Mutating an antibody Fv against a four-helix bundle copper-binding protein

The target, from Paenibacillus aquistagni: MITQNPYRAVIDACNEVIEACNVCISQTLQQEDLYKRIPILNQFRDCVDTCMLTLSLMTRQSHYAVEASSLCAEVASSCAKLCAQIDEPYAFECEERCKKLYTVCQTIIAA

The starting heavy and light variable domains: VH: EVQLVESGGGLVQPGGSLRLSCAASGLNIGKDTMSWVRQAPGKGLEWVSVFRLGGRIANADSVKGRFTISRDNSKNTLYLQMNSLRAEDTAVYYCARKNIETQEEVWGQGTTVTVSS VL: DIQMTQSPSSLSASVGDRVTITCRASQSDIAVINWYQQKPGKAPKLLIYANDNLQSGVPSRFSGSGSGTDFTLTISSLQPEDFAIYYCQELPGLYKLSTFGPGTKVDIK

Modelled complex:
Amino acid sequence: MITQNPYRAVIDACNEVIEACNVCISQTLQQEDLYKRIPILNQFRDCVDTCMLTLSLMTRQSHYAVEASSLCAEVASSCAKLCAQIDEPYAFECEERCKKLYTVCQTIIAA
Amino acid sequence: EVQLVESGGGLVQPGGSLRLSCAASGLNIGKDTMSWVRQAPGKGLEWVSVFRLGGRIANADSVKGRFTISRDNSKNTLYLQMNSLRAEDTAVYYCARKNIETQEEVWGQGTTVTVSS
Amino acid sequence: DIQMTQSPSSLSASVGDRVTITCRASQSDIAVINWYQQKPGKAPKLLIYANDNLQSGVPSRFSGSGSGTDFTLTISSLQPEDFAIYYCQELPGLYKLSTFGPGTKVDIK
């Protein structure tokens, strides 16, 4: 049943990124210089939304899984770069999860 | 056992056309990513065209507008229609399949296309 | 257009040697790389996918490493059947095709 989904790696990576991005959102909201960080919050939100969409489509093995993978890869790459610029422990974990998501998404696009 | 067999290569004049076939056995071409990859004599590898899951197609810039990838599910066969052939299209053409879940690949033995006067 | 590079273009080595081949992706920031082996007259064979994942049936002496735009294929102890040409492949965006590097020939010393 579960082992027959070709998108399992992306599904698992999406769940990891959703968690990490929500932690980043929560931590960012607690920062004293929040007014400087509004664009960062939007990027994390976009990443969460994109991962949730991708998760839903891939769990159902939608015909749109390849397009979802492409969008998800673009957003994951952008989010990884964002996290790399944040010198905080919670961002280090998010960066690594976003990089992994990017990598597995690229295997869906294939050639 | 999974096998891919290319056919349809040969000698053709510049400006001519050929259709390559890739007959698959032991797999359903409708469920995998299928590709054409070429290698000119003494040269490296070049991806030519891909038929992705969901029916999404991409072509190399060098062949856009001249080559068309397609498939016939009833014959379990992938095709490459090559029009307006040029000398630089001379190569061995490989058909390849990638299983997206496992990333395993199957390649054919190749078919030779020679474009020459 | 930034082109992929591989280094060296060729090398000579003895059985038992440790061999490293490098690949620089054409993308400016983050790439995903596969590695292929090709012997004369044969189709290419996938060795490493998605940077560092060893393909089923490939000997463990092969490994991939690297991130960002710089990647390495390593053969820990070269065997007679490993003399071949090695290609890196950069995975594409949705509307583009993958590209192969120019190849690295590994010859008997």

The site spans target helical stretches around His63 to Lys81 and Lys99 to Ile109, plus loop residues near Pro6 and the terminal Ala110 and Ala111. Numbering is sequential along each chain rather than by an antibody scheme. All structures and binding effects here are computed, not measured. Each mutant is compared with the parent sequence, meaning the best design up to that point.

1. Is heavy L53Y a good or bad idea for binding? Bad: predicted binding drops sharply. Leu53, in CDR-H2, only grazes target Tyr7 and Val66, and the tyrosine mutant cannot be placed reliably on the target. A rigid ring may fit poorly here.

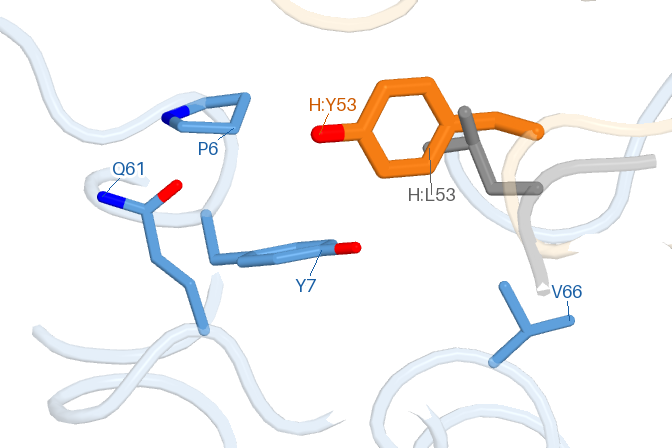
Heavy L53Y near target Tyr7 and Val66, with the old side chain gray, the new one orange and target residues blue. Dashes in these pictures mark polar contacts in a single prediction; the text follows the consensus of the predictions, so the two can differ.

2. Should we worry that light K96I might harm binding? Yes, binding is predicted to worsen greatly. Lys96, in CDR-L3, has no lasting target contact, yet with isoleucine the modelled complex becomes uncertain. The contacts do not explain this.

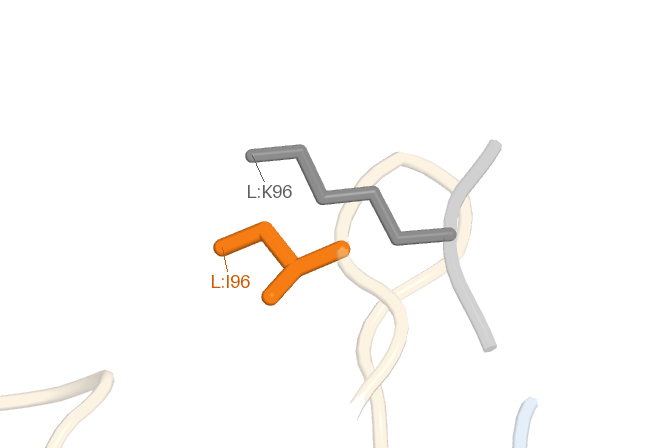
Light K96I, with no target residue near enough to draw.

3. How does heavy E101Y fare against the parent sequence? It is predicted to fare far worse. Glu101, in CDR-H3, rests against target Pro6. Although aromatic rings often stack on proline, tyrosine yields no dependable binding arrangement.

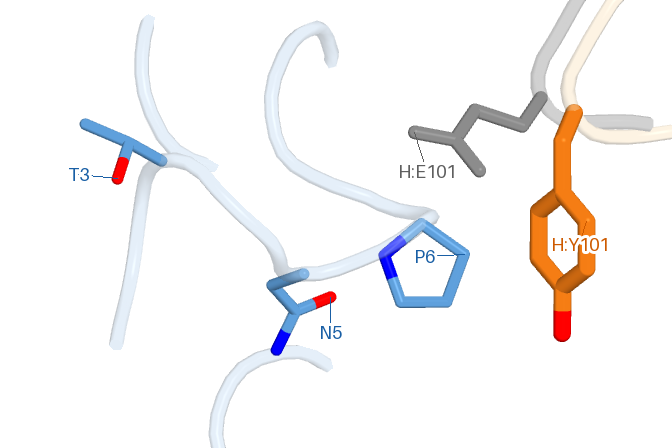
Heavy E101Y near target Thr3, Asn5 and Pro6.

4. Is heavy I100V a favourable change? It is neutral in the prediction, so the parent sequence stays. Ile100, in CDR-H3, brushes target Pro6 and Ile108, while valine packs against target Ala111. Either branched hydrophobic residue seems adequate.

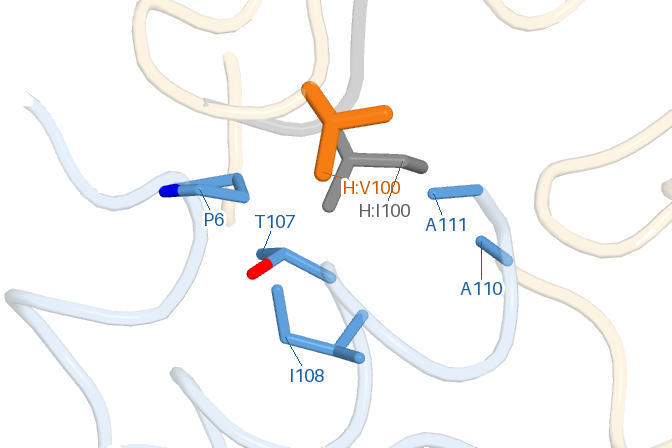
Heavy I100V near target Pro6, Ile108 and Ala111.

5. What is the verdict on heavy I100H? Predicted to be detrimental. The faint contacts with target Pro6 and Ile108 give way to an unresolved complex. Since valine is tolerated, these nonpolar surroundings probably suit an aliphatic side chain better than a polar ring.

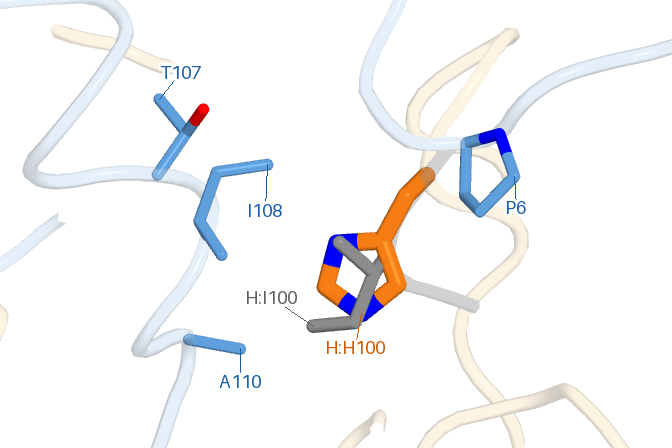
Heavy I100H near target Pro6, Thr107 and Ile108.

6. Does light A50P enhance affinity, reduce it or leave it alone? It reduces predicted affinity. Ala50, in CDR-L2, sits just within reach of target Thr103 and Thr107, and the proline mutant has no clear placement. Proline's constrained backbone may distort the loop.

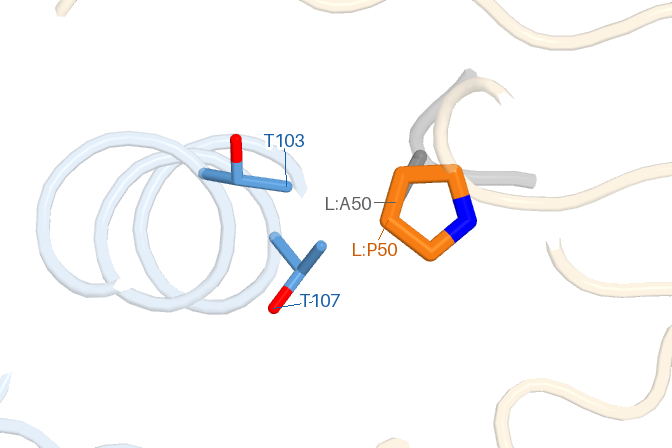
Light A50P near target Thr103 and Thr107.

7. Good idea or bad: heavy G54L? Neither, as predicted binding holds steady, and the mutation is not kept. Gly54, in CDR-H2, hardly reaches target His63, whereas leucine lies against it. An added contact need not bring a gain.

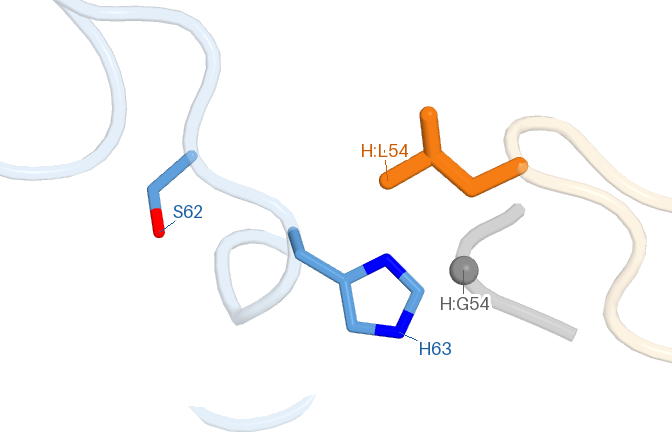
Heavy G54L near target Ser62 and His63.

8. Is heavy E101K cause for concern? Yes, binding is expected to weaken. Glutamate packs against target Pro6, but lysine leaves the Fv's position in doubt. As tyrosine also loses, glutamate's size or negative charge may matter, although it shows no salt bridge.

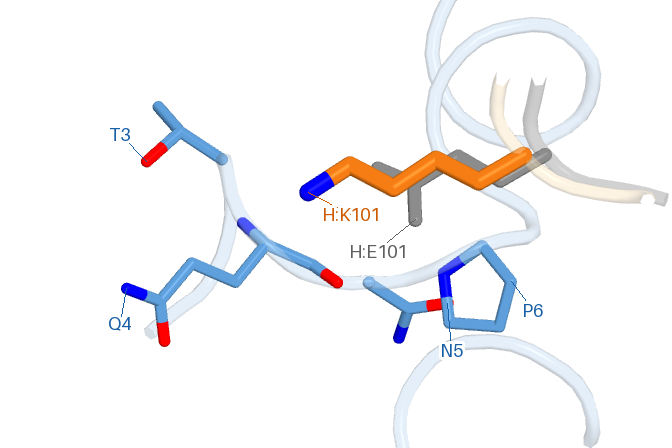
Heavy E101K near target Gln4, Asn5 and Pro6.

9. How does light N51F compare with the parent sequence? Far worse, by prediction. Asn51, in CDR-L2, skims target Thr103, and phenylalanine gives no trustworthy model of the complex. This spot may favour asparagine's particular shape and polarity.

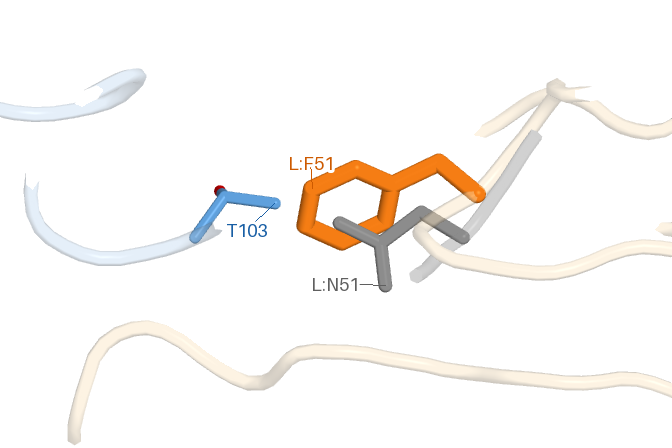
Light N51F near target Thr103.

10. Would light L94I favour binding? It is computed to be neutral, and leucine stays. Leu94, in CDR-L3, packs against target Ser70, and isoleucine also reaches target Val66 and Glu67. The equally sized isomer appears to serve about as well.

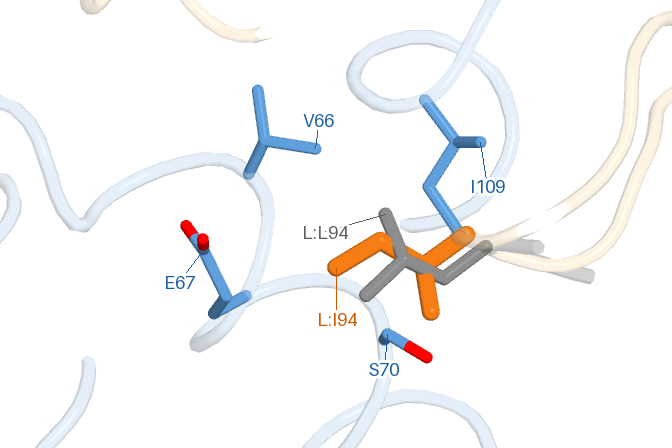
Light L94I near target Val66, Glu67 and Ser70.

11. And the verdict on light G93Y? Strongly detrimental in the prediction. Gly93, in CDR-L3, makes glancing contact with target Ile109, and with tyrosine no convincing complex emerges. The loop may need glycine's small size or backbone freedom.

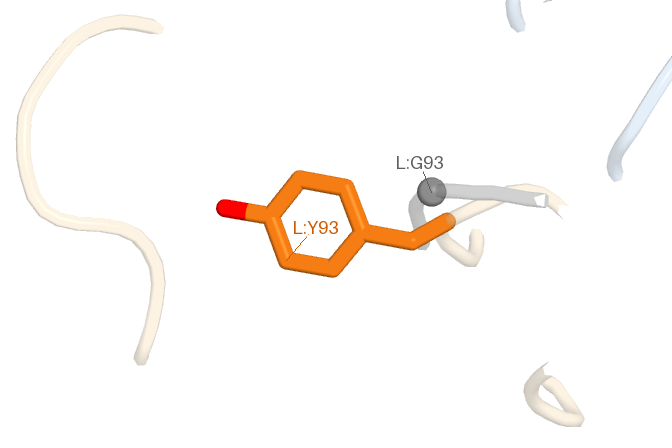
Light G93Y, with no target residue near enough to draw.

12. Is light P92S affinity-enhancing, affinity-reducing or neutral? It is predicted to enhance affinity and becomes the parent sequence. Pro92, in CDR-L3, packs against target Ala110, whereas Ser92 hydrogen-bonds through its backbone to target Gln106. Heavy Lys98 also gains hydrogen bonds to the backbone of target Thr107 and Ala110, and light Ser98 to that of target Ala111. Removing proline frees a backbone NH and may let the loop settle better around the helix end.

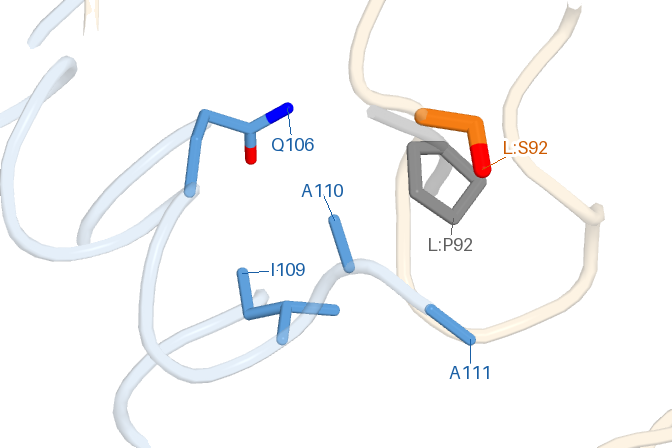
Light P92S near target Gln106, Ala110 and Ala111.

13. Is light G93H a good idea? No, predicted binding drops. Glycine grazes target Gln106 and Ile109, and histidine only the latter. Light Gln89 gains a hydrogen bond to the target Ala111 backbone, but light Ser98 loses its own, and heavy Arg56 loses one to the target His63 backbone. As with tyrosine, replacing glycine may disturb the loop.

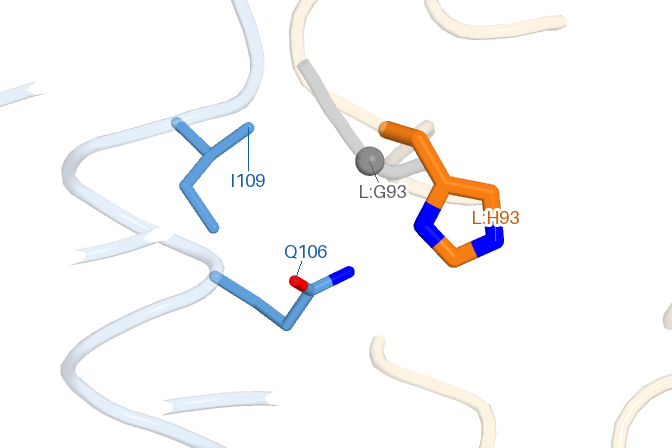
Light G93H near target Gln106 and Ile109.

14. Should we fear for binding with heavy R52L? No, binding is expected to improve, and the mutation is carried forward. Arg52, in CDR-H2, now hydrogen-bonds to the target Ile109 backbone, while leucine merely brushes that residue. However, heavy Leu53 and Arg56 gain packing on target Val66, and light Gln89 bonds to the target Ala111 backbone as light Ser98 lets go. A shorter, uncharged residue may allow its neighbours a closer fit.

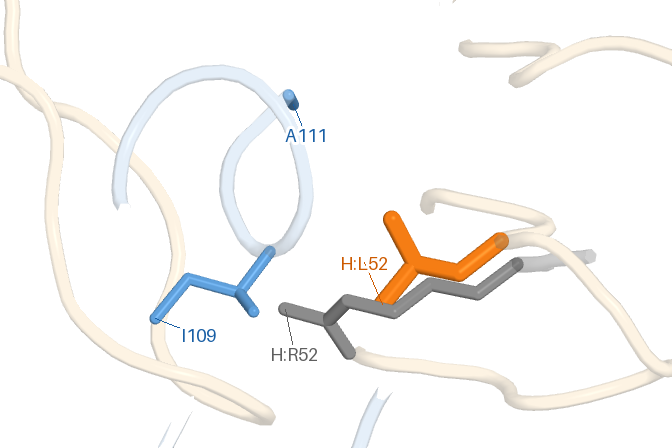
Heavy R52L near target Ile109 and Ala111.

15. How does heavy T33I fare? It is predicted to fare better and joins the parent sequence. Thr33, in CDR-H1, scarcely meets target Ala111, whereas isoleucine packs against it. A larger, nonpolar side chain plausibly covers the alanine's methyl group better.

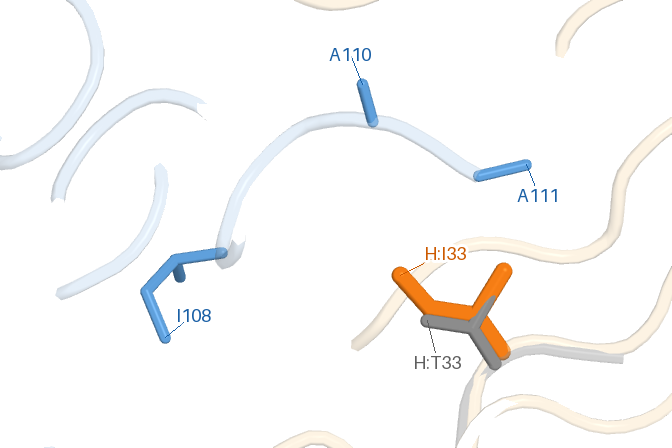
Heavy T33I near target Ile108, Ala110 and Ala111.

16. Is light L94V favourable? No, it is computed to be very unfavourable. Leucine by now packs against target Val66, Glu67, Ser70 and Ile109. Valine keeps only Ser70 and Ile109, and light Gln27 loses its hydrogen bond to target Tyr102. Isoleucine was tolerated in an earlier parent sequence, so lost reach is a likelier cause than branching.

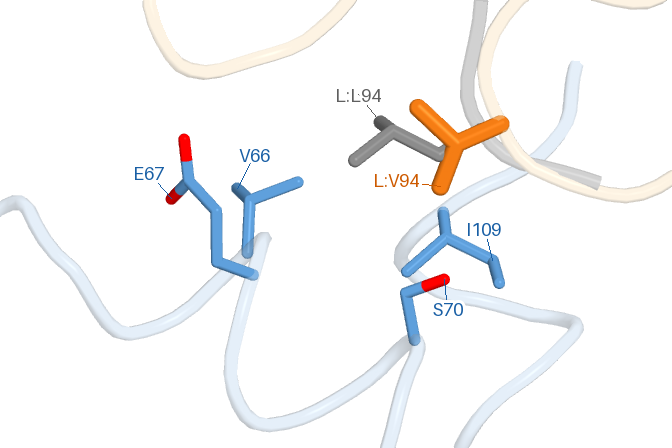
Light L94V near target Val66, Glu67, Ser70 and Ile109.

17. What about the verdict on light N51T? Detrimental, according to the prediction. Asparagine's faint contact with target Thr103 disappears with threonine. Phenylalanine also loses here, so asparagine may help shape the loop, but such a slight contact explains little.

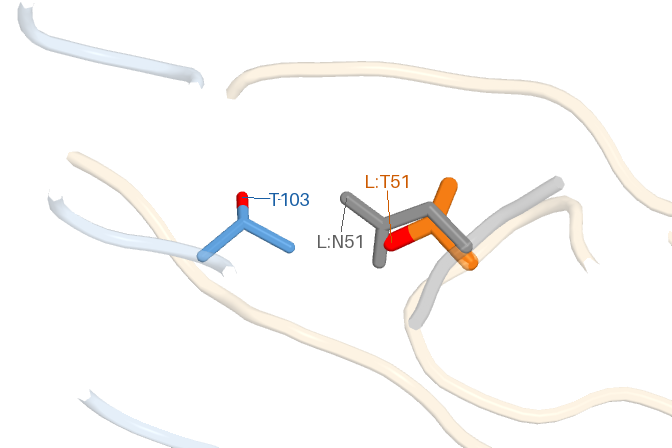
Light N51T near target Thr103.

18. Does light Q89V raise affinity, lower it or neither? Neither: predicted affinity is about the same, and glutamine stays. Gln89, in CDR-L3, hydrogen-bonds to the target Ala111 backbone, while valine makes no persistent contact. Light Gln27 also loses its bond to target Tyr102, so both bonds seem dispensable here.

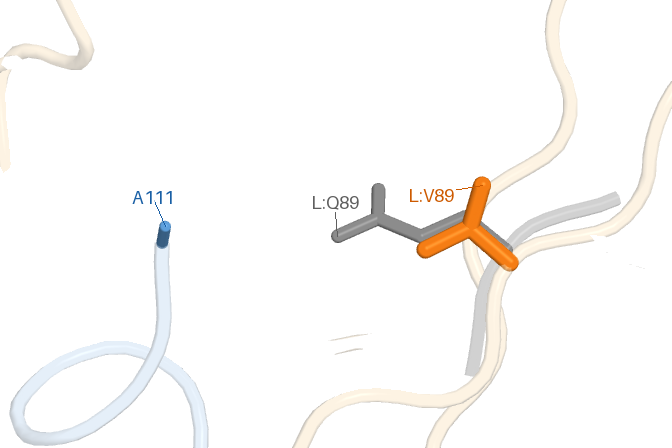
Light Q89V near target Ala111.

The best design carries light P92S and heavy T33I/R52L. It is predicted to bind far better than the start, with a confidently modelled interface.

Its sequence: VH: EVQLVESGGGLVQPGGSLRLSCAASGLNIGKDIMSWVRQAPGKGLEWVSVFLLGGRIANADSVKGRFTISRDNSKNTLYLQMNSLRAEDTAVYYCARKNIETQEEVWGQGTTVTVSS VL: DIQMTQSPSSLSASVGDRVTITCRASQSDIAVINWYQQKPGKAPKLLIYANDNLQSGVPSRFSGSGSGTDFTLTISSLQPEDFAIYYCQELSGLYKLSTFGPGTKVDIK

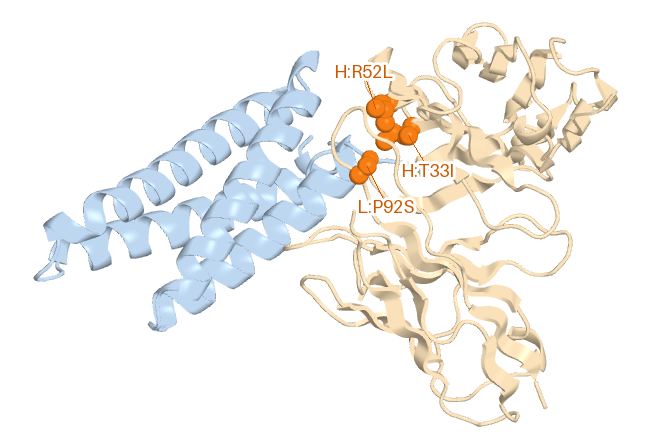
The final complex, with the target pale blue, the Fv pale orange and the side chains that differ from the start as orange spheres.

What does this target want from a binder? The predictions favour enclosing its C-terminal end with hydrophobic side chains while hydrogen-bonding to its backbone. Heavy Ile33, Trp47 and Val50 surround target Ala111, and heavy Lys98 bonds to target Thr107 and Ala110. Light Val32 and Leu91 cover the adjoining helix, where light Ser92 bonds to target Gln106 and light Ile30 meets target Tyr102.

Around target Val66, the predictions favour aliphatic residues: leucine at heavy 53, and leucine or isoleucine at light 94. Leucine also beats arginine at heavy 52, and isoleucine or valine suits heavy 100. Salt bridges from heavy Arg56 to target Glu67 and light Asp29 to target Lys81 appear in both the starting and final models, though neither is tested by mutation.

The predictions argue against the rings tried at heavy 53, 100 and 101 and light 51 and 93, against proline at light 50 or 92, and against shortening light 94 to valine. They favour keeping heavy Glu101 and light Asn51, Gly93 and Lys96, even though these touch the target modestly or not at all.